The target is the bacterial type-2 restriction enzyme NspV.

Target sequence: MLVDIKVTSTKQPQSSCPFKSARQKIFGLGYSLIIFVYEKLDNSLNRTANLRMITTIFVSAERTADFQMTRGIRNILNNQGNKDDLIAFMLDKNLPVDEMEAANIADEILANPPVQGFLTISNALQWRLQYTRVIDLAGQEEGLIAIYREN

Starting minibinder: NSPEFREFQELFAEVMIRNDGGEYSPEVRERVREVKRELREKMMRGLTPEDLREFIRQLREILNQ

Folding the sequences together gives this model.
Amino acid sequence: MLVDIKVTSTKQPQSSCPFKSARQKIFGLGYSLIIFVYEKLDNSLNRTANLRMITTIFVSAERTADFQMTRGIRNILNNQGNKDDLIAFMLDKNLPVDEMEAANIADEILANPPVQGFLTISNALQWRLQYTRVIDLAGQEEGLIAIYREN
Amino acid sequence: NSPEFREFQELFAEVMIRNDGGEYSPEVRERVREVKRELREKMMRGLTPEDLREFIRQLREILNQ
């Protein structure tokens, strides 16, 4: 099983994405995540170990897809949408693909419908993974597991 | 939720924050990469108390650089 480990704060729960593939927004990153979530405590002495660990979560690989993209695609499929509907959706959402790549992805979607993803994957100049949703839903959704949670 | 696991979490988070912030030499960054790789492998199988003590030792050494 491929997994990557991330450390993030509660204030800005995000990180850079080292891979930039349009398919990742639909099918997931290709690996699972373990996310250590901390809160920085005020420390006027600039000490190095002044952190409060809030939670550690596991996100299964299939849940790492983009929430809005997968929700939209699943909605199209649930309404008996076809390949052309999927292509139009991807282009309308400004997925960085040409029509040929969109058509190939649409074929993959029809052959293997994606599950609901729970990351937010922004289209900024450098892709960023936003973890707010998976932190909030850990323990409440399949494939989002709270390994540790501060009570 | 052992005290050792919490100490490990705090040390690991601090090392990773410093590493991501560019504070470490290439040699130390390579050591951090190795710790991260070993952690990925062992977390999937479950961390033993001995694993935790060894990670804590290694992380303290890195932080003292």
């Amino acid at each position: 099983m491929l997994v990557d480990i991330k450390v993030t704060s509660t204030k800005q729960p995000q990180s850079s994405c080292p891979f930039k593939s349009a398919r990742q927004k639909i099918f997931g990153l290709g690996y699972s995540l373990i996310i250590f979530v901390y809160e920085k405590l005020d420390n006027s002495l600039n000490r190095t170990a002044n952190l409060r660990m809030i939670t550690t979560i596991f996100v299964s690989a299939e849940r790492t897809a983009d929430f809005q993209m997968t929700r939209g695609i699943r909605n199209i499929l649930n309404n008996q949408g076809n390949k052309d509907d999927l292509i139009a959706f991807m282009l309308d959402k400004n997925l960085p693909v040409d029509e040929m790549e969109a058509a190939n992805i649409a074929d993959e979607i029809l052959a293997n419908p994606p599950v609901q993803g729970f990351l937010t994957i922004s289209n900024a100049l450098q892709w960023r993974l936003q973890y707010t949703r998976v932190i909030d839903l850990a323990g409440q959704e399949e494939g989002l597991i709270a390994i540790y949670r501060e009570n | 939720n052992s005290p050792e696991f919490r100490e490990f979490q705090e040390l690991f988070a601090e090392v990773m924050i410093r590493n991501d912030g560019g504070e470490y030499s290439p040699e130390v960054r390579e050591r951090v990469r190795e710790v991260k790789r070993e952690l990925r492998e062992k977390m999937m199988r479950g961390l033993t108390p001995e694993d935790l003590r060894e990670f804590i030792r290694q992380l303290r050494e890195i932080l003292n650089q």

All structures and outcomes here are computed, with no binding measurements behind them.

Q: Binder Glu10, in helix 1, grazes the target's Leu51 and Met53, while Arg40, in helix 2, rests on its Val3 and Ile5. What follows from Glu10 to Lys with Arg40 to Gln?

A: The pair is predicted to be beneficial, and this candidate becomes the current lead. Gln40 keeps the packing and hydrogen-bonds to the backbone of target Val3, as suits an amide beside a strand. Lys10 stays peripheral. Binder Glu14 gains a salt bridge with target Arg47, although binder Arg18 also nears that positive charge. Neither replacement can be credited alone.

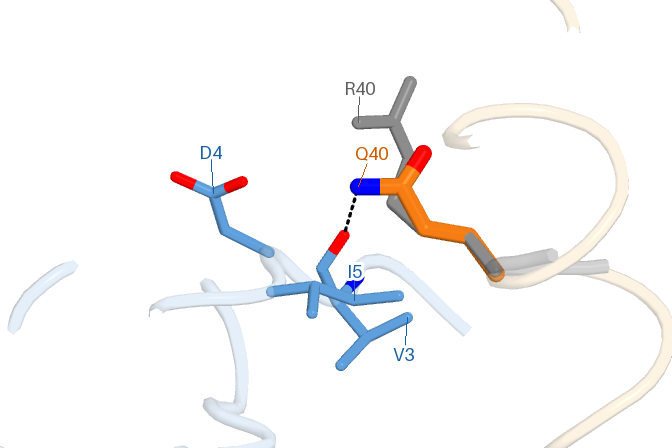
Arg40 to Gln beside target Val3, Asp4 and Ile5, with the old side chain gray, the new one orange and the target's residues blue. In every panel, a dashed line is a polar contact in that particular model; the text follows the consensus of the predictions, so the two can differ.

Q: Binder Met16, in helix 1, lies against the target's Val7. How does Met16 to Gln fare?

A: It is predicted to be beneficial and joins the lead. Gln16 still touches Val7, now joined by binder Ala13, while binder Lys36 and Gln40 lose some packing. The contacts do not explain the gain.

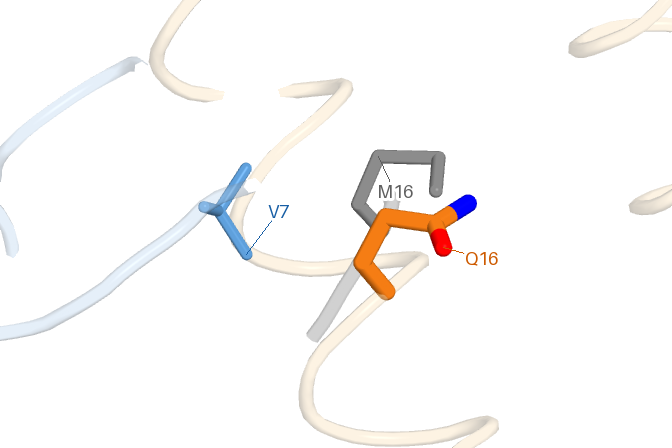
Met16 to Gln beside target Val7.

Q: Binder Ala13, in helix 1, touches the target's Val7 and Met53, and Leu63, in helix 3, just brushes its Thr48. What about Ala13 to Ser with Leu63 to Gln?

A: This is predicted to be strongly deleterious, so the lead stands. Ser13 keeps the same neighbors, Gln63 makes no lasting target contact, and binder Glu14 loses its salt bridge. A hydroxyl may be poorly satisfied among nonpolar groups, or losing the leucine may loosen the binder's own fold.

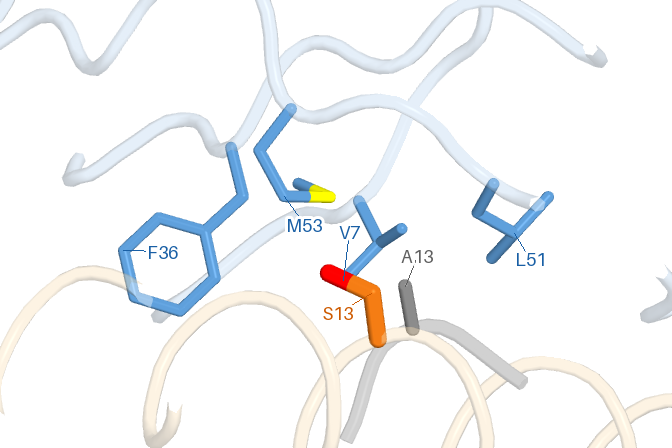
Ala13 to Ser among target Val7, Phe36, Leu51 and Met53.

Q: Binder Phe8 leans on the target's Phe36. Gln9, next along helix 1, touches target Phe36 and Met53 and hydrogen-bonds to Thr56, and binder Met43, in helix 2, meets target Ile34. What comes of Phe8 to Ile, Gln9 to Met and Met43 to Lys?

A: Together they are predicted to be strongly deleterious and are dropped. No reliable binding mode emerges. Placing lysine's charge against an isoleucine is a plausible cost, but any of the replacements could contribute.

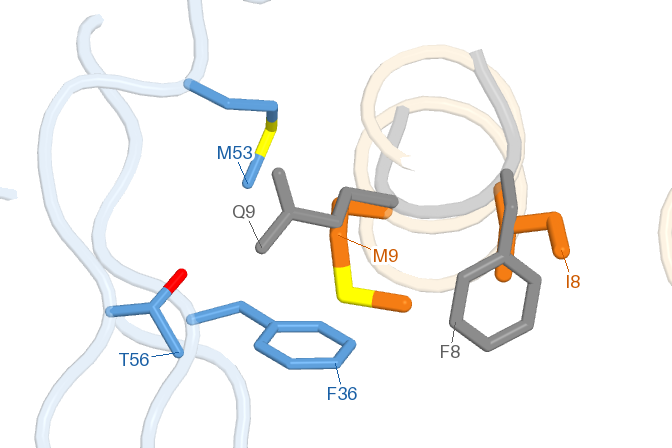
Gln9 to Met and Phe8 to Ile, overlaid on the earlier design's pose, near target Phe36, Met53 and Thr56.

Q: Binder Gln9 still hydrogen-bonds to the target's Thr56, and Gln40 touches its Ile5 while bonding to Asp4 and the Val3 backbone. What happens with Gln9 to Thr and Gln40 to Arg?

A: The candidate is set aside, as the change is predicted to be severely deleterious and its placement is uncertain. The starting design docks with Arg40, which casts suspicion on Thr9. Short and branched, threonine may fail to reach the target and is less comfortable in a helix.

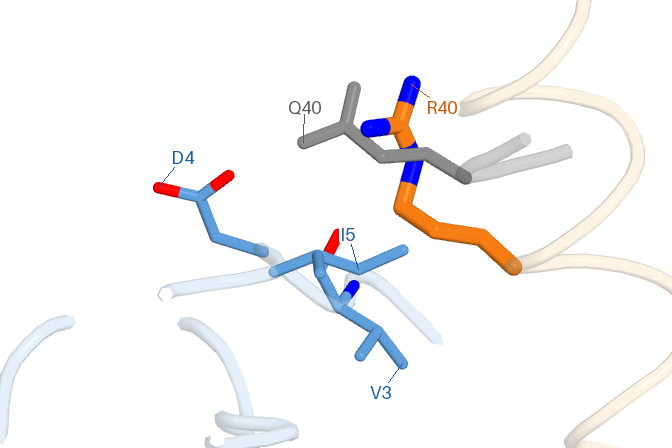
Gln40 to Arg beside target Val3, Asp4 and Ile5.

Q: The ring of binder Phe8 sits against the target's Phe36. What does Phe8 to Glu do alone?

A: It is predicted to be strongly deleterious, with no dependable docking, and the lead is unchanged. A carboxylate probably pays heavily for shedding water beside this nonpolar patch.

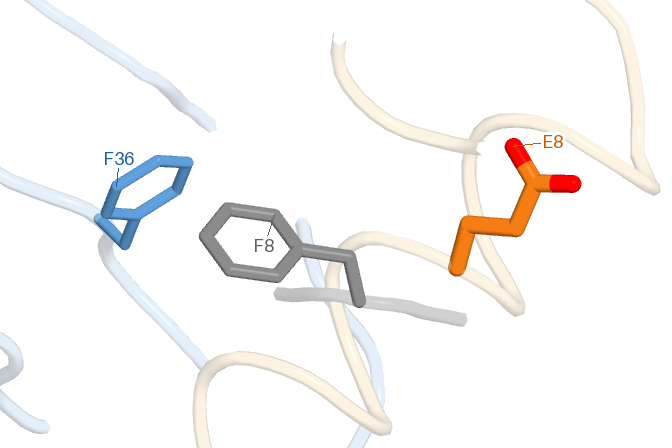
Phe8 to Glu beside target Phe36.

Q: With binder Phe8 on the target's Phe36, and Ala13 on its Val7 and Met53, what is the effect of Phe8 to Met plus Ala13 to Val?

A: The combination is predicted to be beneficial, and both replacements carry forward. Val13 keeps alanine's partners and adds target Phe36, Tyr38 and Leu51, suggesting that it fills a hydrophobic hollow. Met8 has no persistent target contact, so the ring is dispensable in this setting. Valine is the likelier contributor, though it is not tested alone.

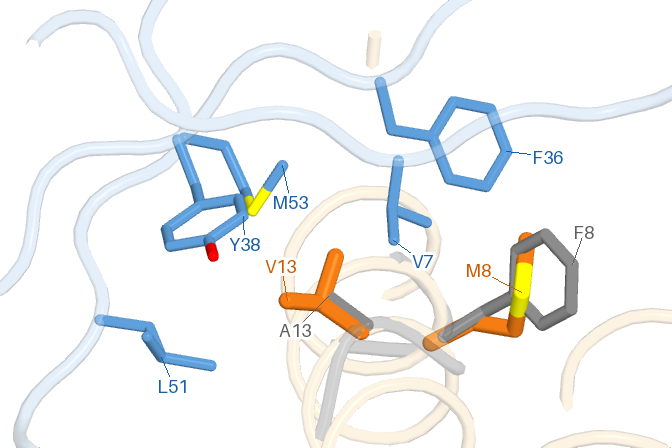
Ala13 to Val and Phe8 to Met, with target Val7, Phe36, Tyr38, Leu51 and Met53.

Q: Binder Ile17, in helix 1, rests on the target's Tyr38. Does Ile17 to Leu matter?

A: It is predicted to be neutral, and the lead keeps isoleucine. Leucine meets the same ring, which apparently accepts either shape.

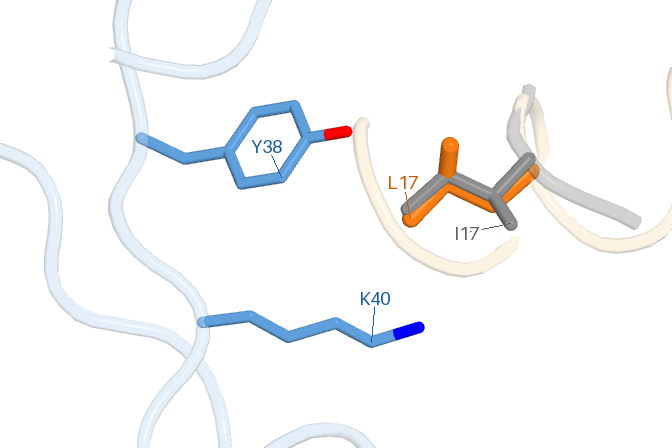
Ile17 to Leu near target Tyr38 and Lys40.

Q: Binder Gly21, in helix 1, has no regular contact with the target. What about Gly21 to Ala?

A: This replacement is predicted to be neutral and is not kept. Alanine does not engage the target either, and its greater liking for helices brings no evident gain.

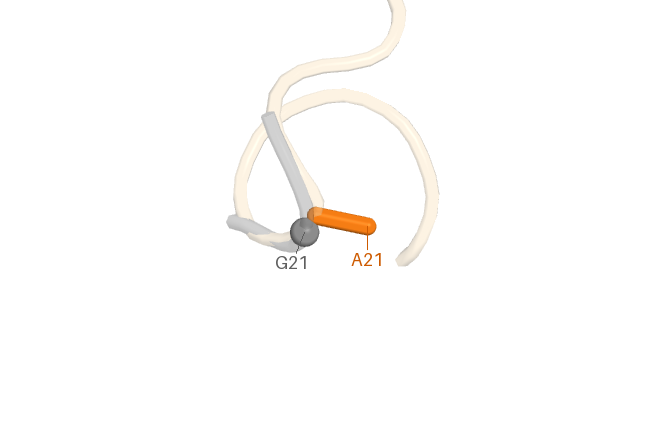
Gly21 to Ala, with no target residue near enough to draw.

Q: Binder Gln9 lies on the target's Phe36 and Met53 and bonds to Thr56, while Ile17 meets its Tyr38. How do Gln9 to Met and Ile17 to Leu work together?

A: The result is predicted to be neutral, leaving the lead in place. Leu17 stays on Tyr38. Met9 gives up the hydrogen bond but adds target Tyr148 to its packing, and binder Leu39 reaches target Phe36. Since Leu17 alone changes little, the extra nonpolar contact seems to offset the lost bond.

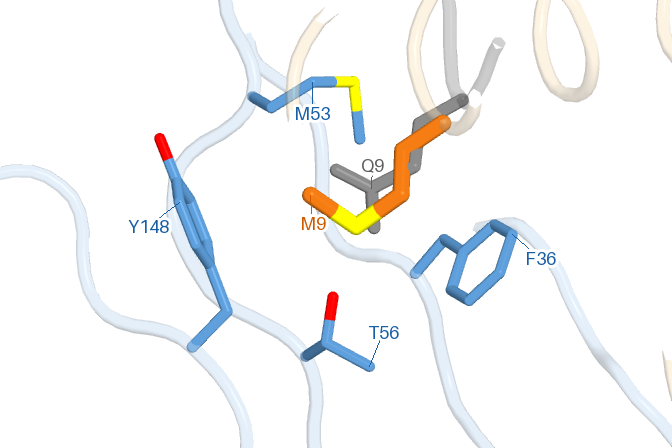
Gln9 to Met among target Phe36, Met53, Thr56 and Tyr148.

Q: Binder Val13 fills the hollow around the target's Phe36, Glu14 touches its Thr48 and pairs with Arg47, and Gln40 bonds to the backbone of its Val3 and Ile5. What follows from Val13 to Phe, Glu14 to Ser and Gln40 to Thr?

A: The set is predicted to be severely deleterious and is discarded, with no trustworthy arrangement of the complex. Phenylalanine may overfill the hollow, serine cannot form the salt bridge, and threonine may be too short to reach the strand. Their shares cannot be separated.

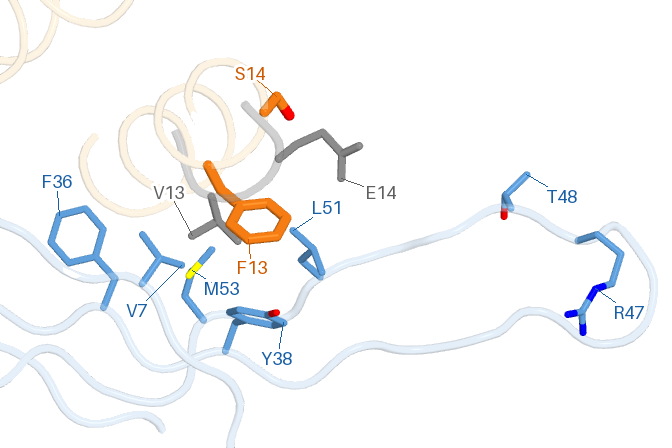
Val13 to Phe and Glu14 to Ser, with target residues including Val7, Phe36, Tyr38, Arg47 and Met53.

Q: Early in helix 1, binder Glu4 has no stable target contact, Phe5 skims the target's Thr56, and Gln9 hydrogen-bonds to that threonine. What comes of Glu4 to Leu, Phe5 to Tyr and Gln9 to Met?

A: This candidate is predicted to be beneficial and becomes the current lead. Tyr5 hydrogen-bonds to target Thr56 and lies against Tyr148, while Met9 packs with target Phe36, Met53 and Tyr148. Tyrosine seems to take over glutamine's polar role, leaving methionine to cover the hydrophobic surface. Leu4 stays clear of the target, though an effect on the helix is possible.

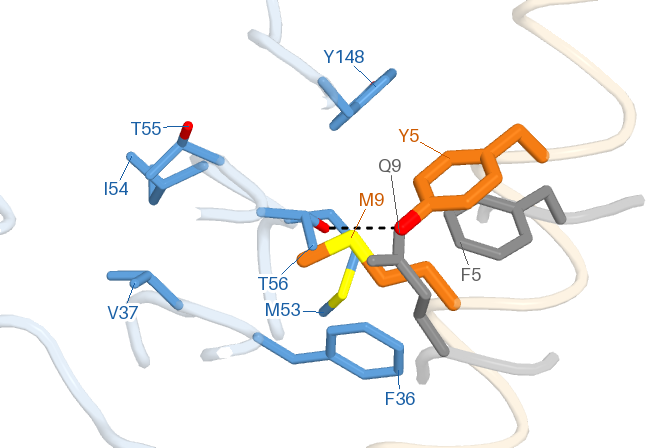
Gln9 to Met and Phe5 to Tyr, with target residues including Phe36, Met53, Thr56 and Tyr148.

Q: Binder Tyr5 engages the target's Thr56 and Tyr148, and Arg18, far along the same helix, hydrogen-bonds to its Thr48. What happens with Tyr5 to Lys and Arg18 to Asn?

A: The pair is predicted to be strongly deleterious, and the lead holds. Neither new residue keeps hold of the target, and binder Arg6 and Lys10 lose packing too. Helix 1 probably loses anchoring at both ends.

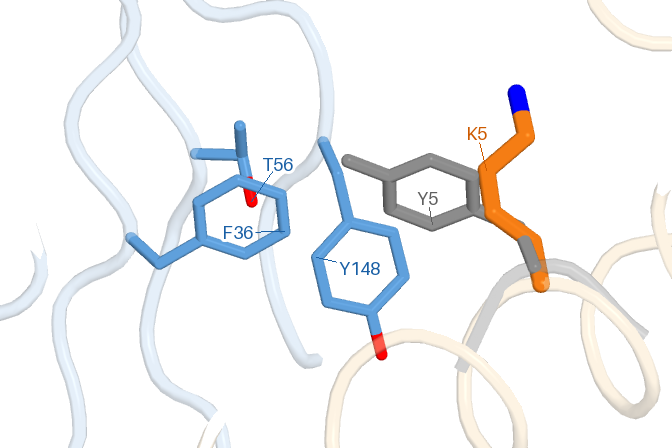
Tyr5 to Lys near target Phe36, Thr56 and Tyr148.

Q: Binder Lys36, in helix 2, forms a salt bridge with the target's Asp4, touches Ile5 and bonds to its backbone. Binder Tyr5 holds target Thr56 and Tyr148. What about Tyr5 to Gln with Lys36 to Val?

A: These replacements are predicted to be severely deleterious and are not retained. The binder finds no convincing position. Valine can supply neither of lysine's polar interactions and glutamine lacks a ring, so both helices may lose their grip.

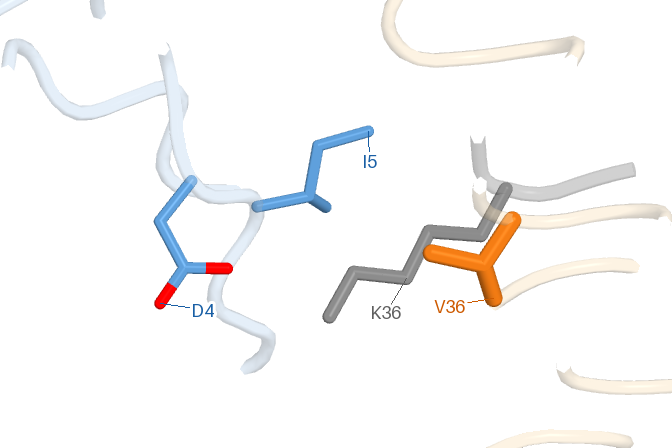
Lys36 to Val beside target Asp4 and Ile5.

Q: In helix 2, binder Leu39 covers the target's Ile5 and Phe36, and Met43 its Ile34 and Phe36. How do Leu39 to Gly and Met43 to Leu fare?

A: The lead stays, as the change is predicted to be strongly deleterious. Leu43 keeps methionine's partners, but Gly39 loses contact, and the binder's Lys36 salt bridge and Gln40 bond to target Ile5 disappear. Glycine is the likelier cause, since it leaves a gap and tends to weaken helices.

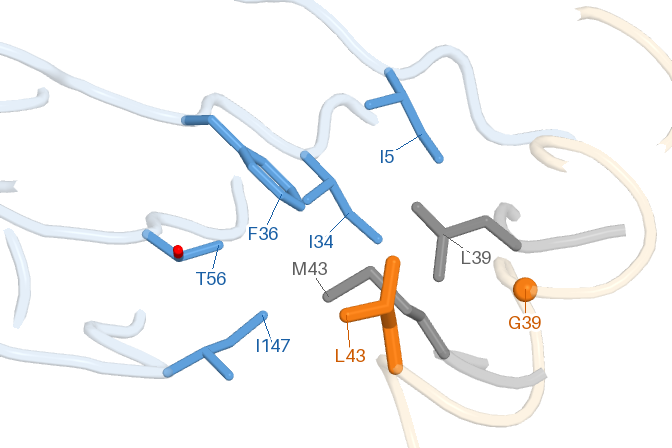
Met43 to Leu and Leu39 to Gly, with target residues including Ile5, Ile34 and Phe36.

Q: Binder Tyr5 meets the target's Thr56 and Tyr148, and Val13 its Val7, Phe36, Tyr38 and Met53. What is the effect of Tyr5 to Met with Val13 to Ala?

A: It is predicted to be strongly deleterious, and neither is kept. Met5 makes no lasting target contact, and Ala13 reaches only Val7 and Met53. Losing the ring and underfilling the hollow may both contribute.

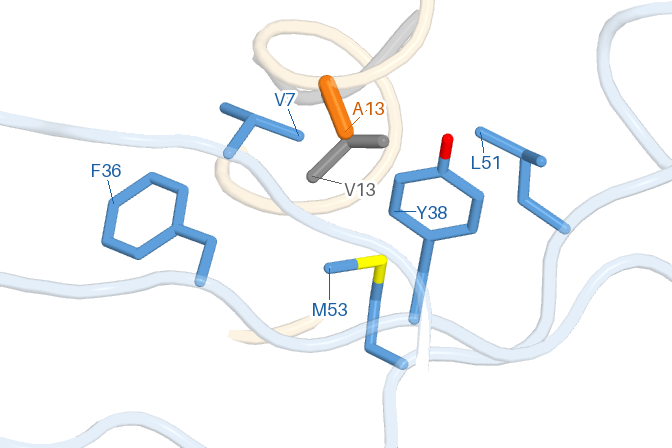
Val13 to Ala among target Val7, Phe36, Tyr38, Leu51 and Met53.

The best design overall is the lead established by Glu4 to Leu, Phe5 to Tyr and Gln9 to Met, which also carries Met8, Lys10, Val13, Gln16 and Gln40. It is predicted to be far better than the start, with a confidently modelled interface.

Final sequence: NSPLYREMMKLFVEVQIRNDGGEYSPEVRERVREVKRELQEKMMRGLTPEDLREFIRQLREILNQ

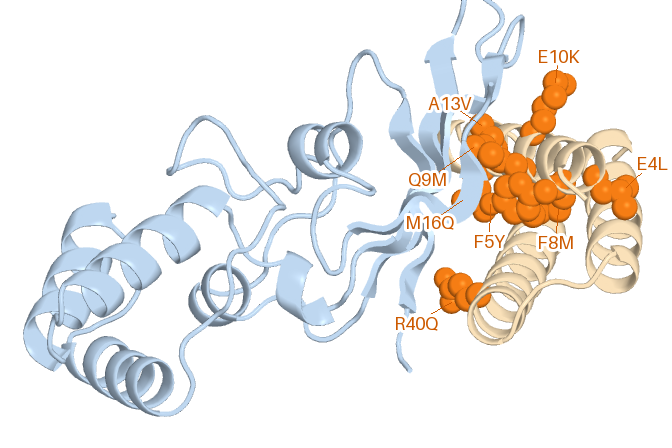
The whole final complex, target pale blue and binder pale orange, with side chains that differ from the start as orange spheres.

The predictions favor two helices covering the target's hydrophobic strands around Ile5, Val7, Ile34, Phe36, Tyr38 and Met53. On binder helix 1, they favor tyrosine at 5 for target Thr56 and Tyr148, a long uncharged side chain at 9, and valine's modest bulk at 13. Position 17 takes isoleucine or leucine, and glutamine is preferred to methionine at 16. Binder Phe12 and the Arg6 salt bridge to target Glu150 persist but are never tested. On helix 2, the favored arrangement has nonpolar residues at 39, 43 and 44, with Lys36 pairing with target Asp4 and both Lys36 and Gln40 bonding to the target's backbone.

The clearest thing to avoid is a negative charge at binder position 8. On the weaker evidence of combined replacements, the predictions also disfavor losing the ring at 5, threonine at 9, a polar, smaller or much larger residue at 13, valine at 36, glycine at 39 and a charge at 43.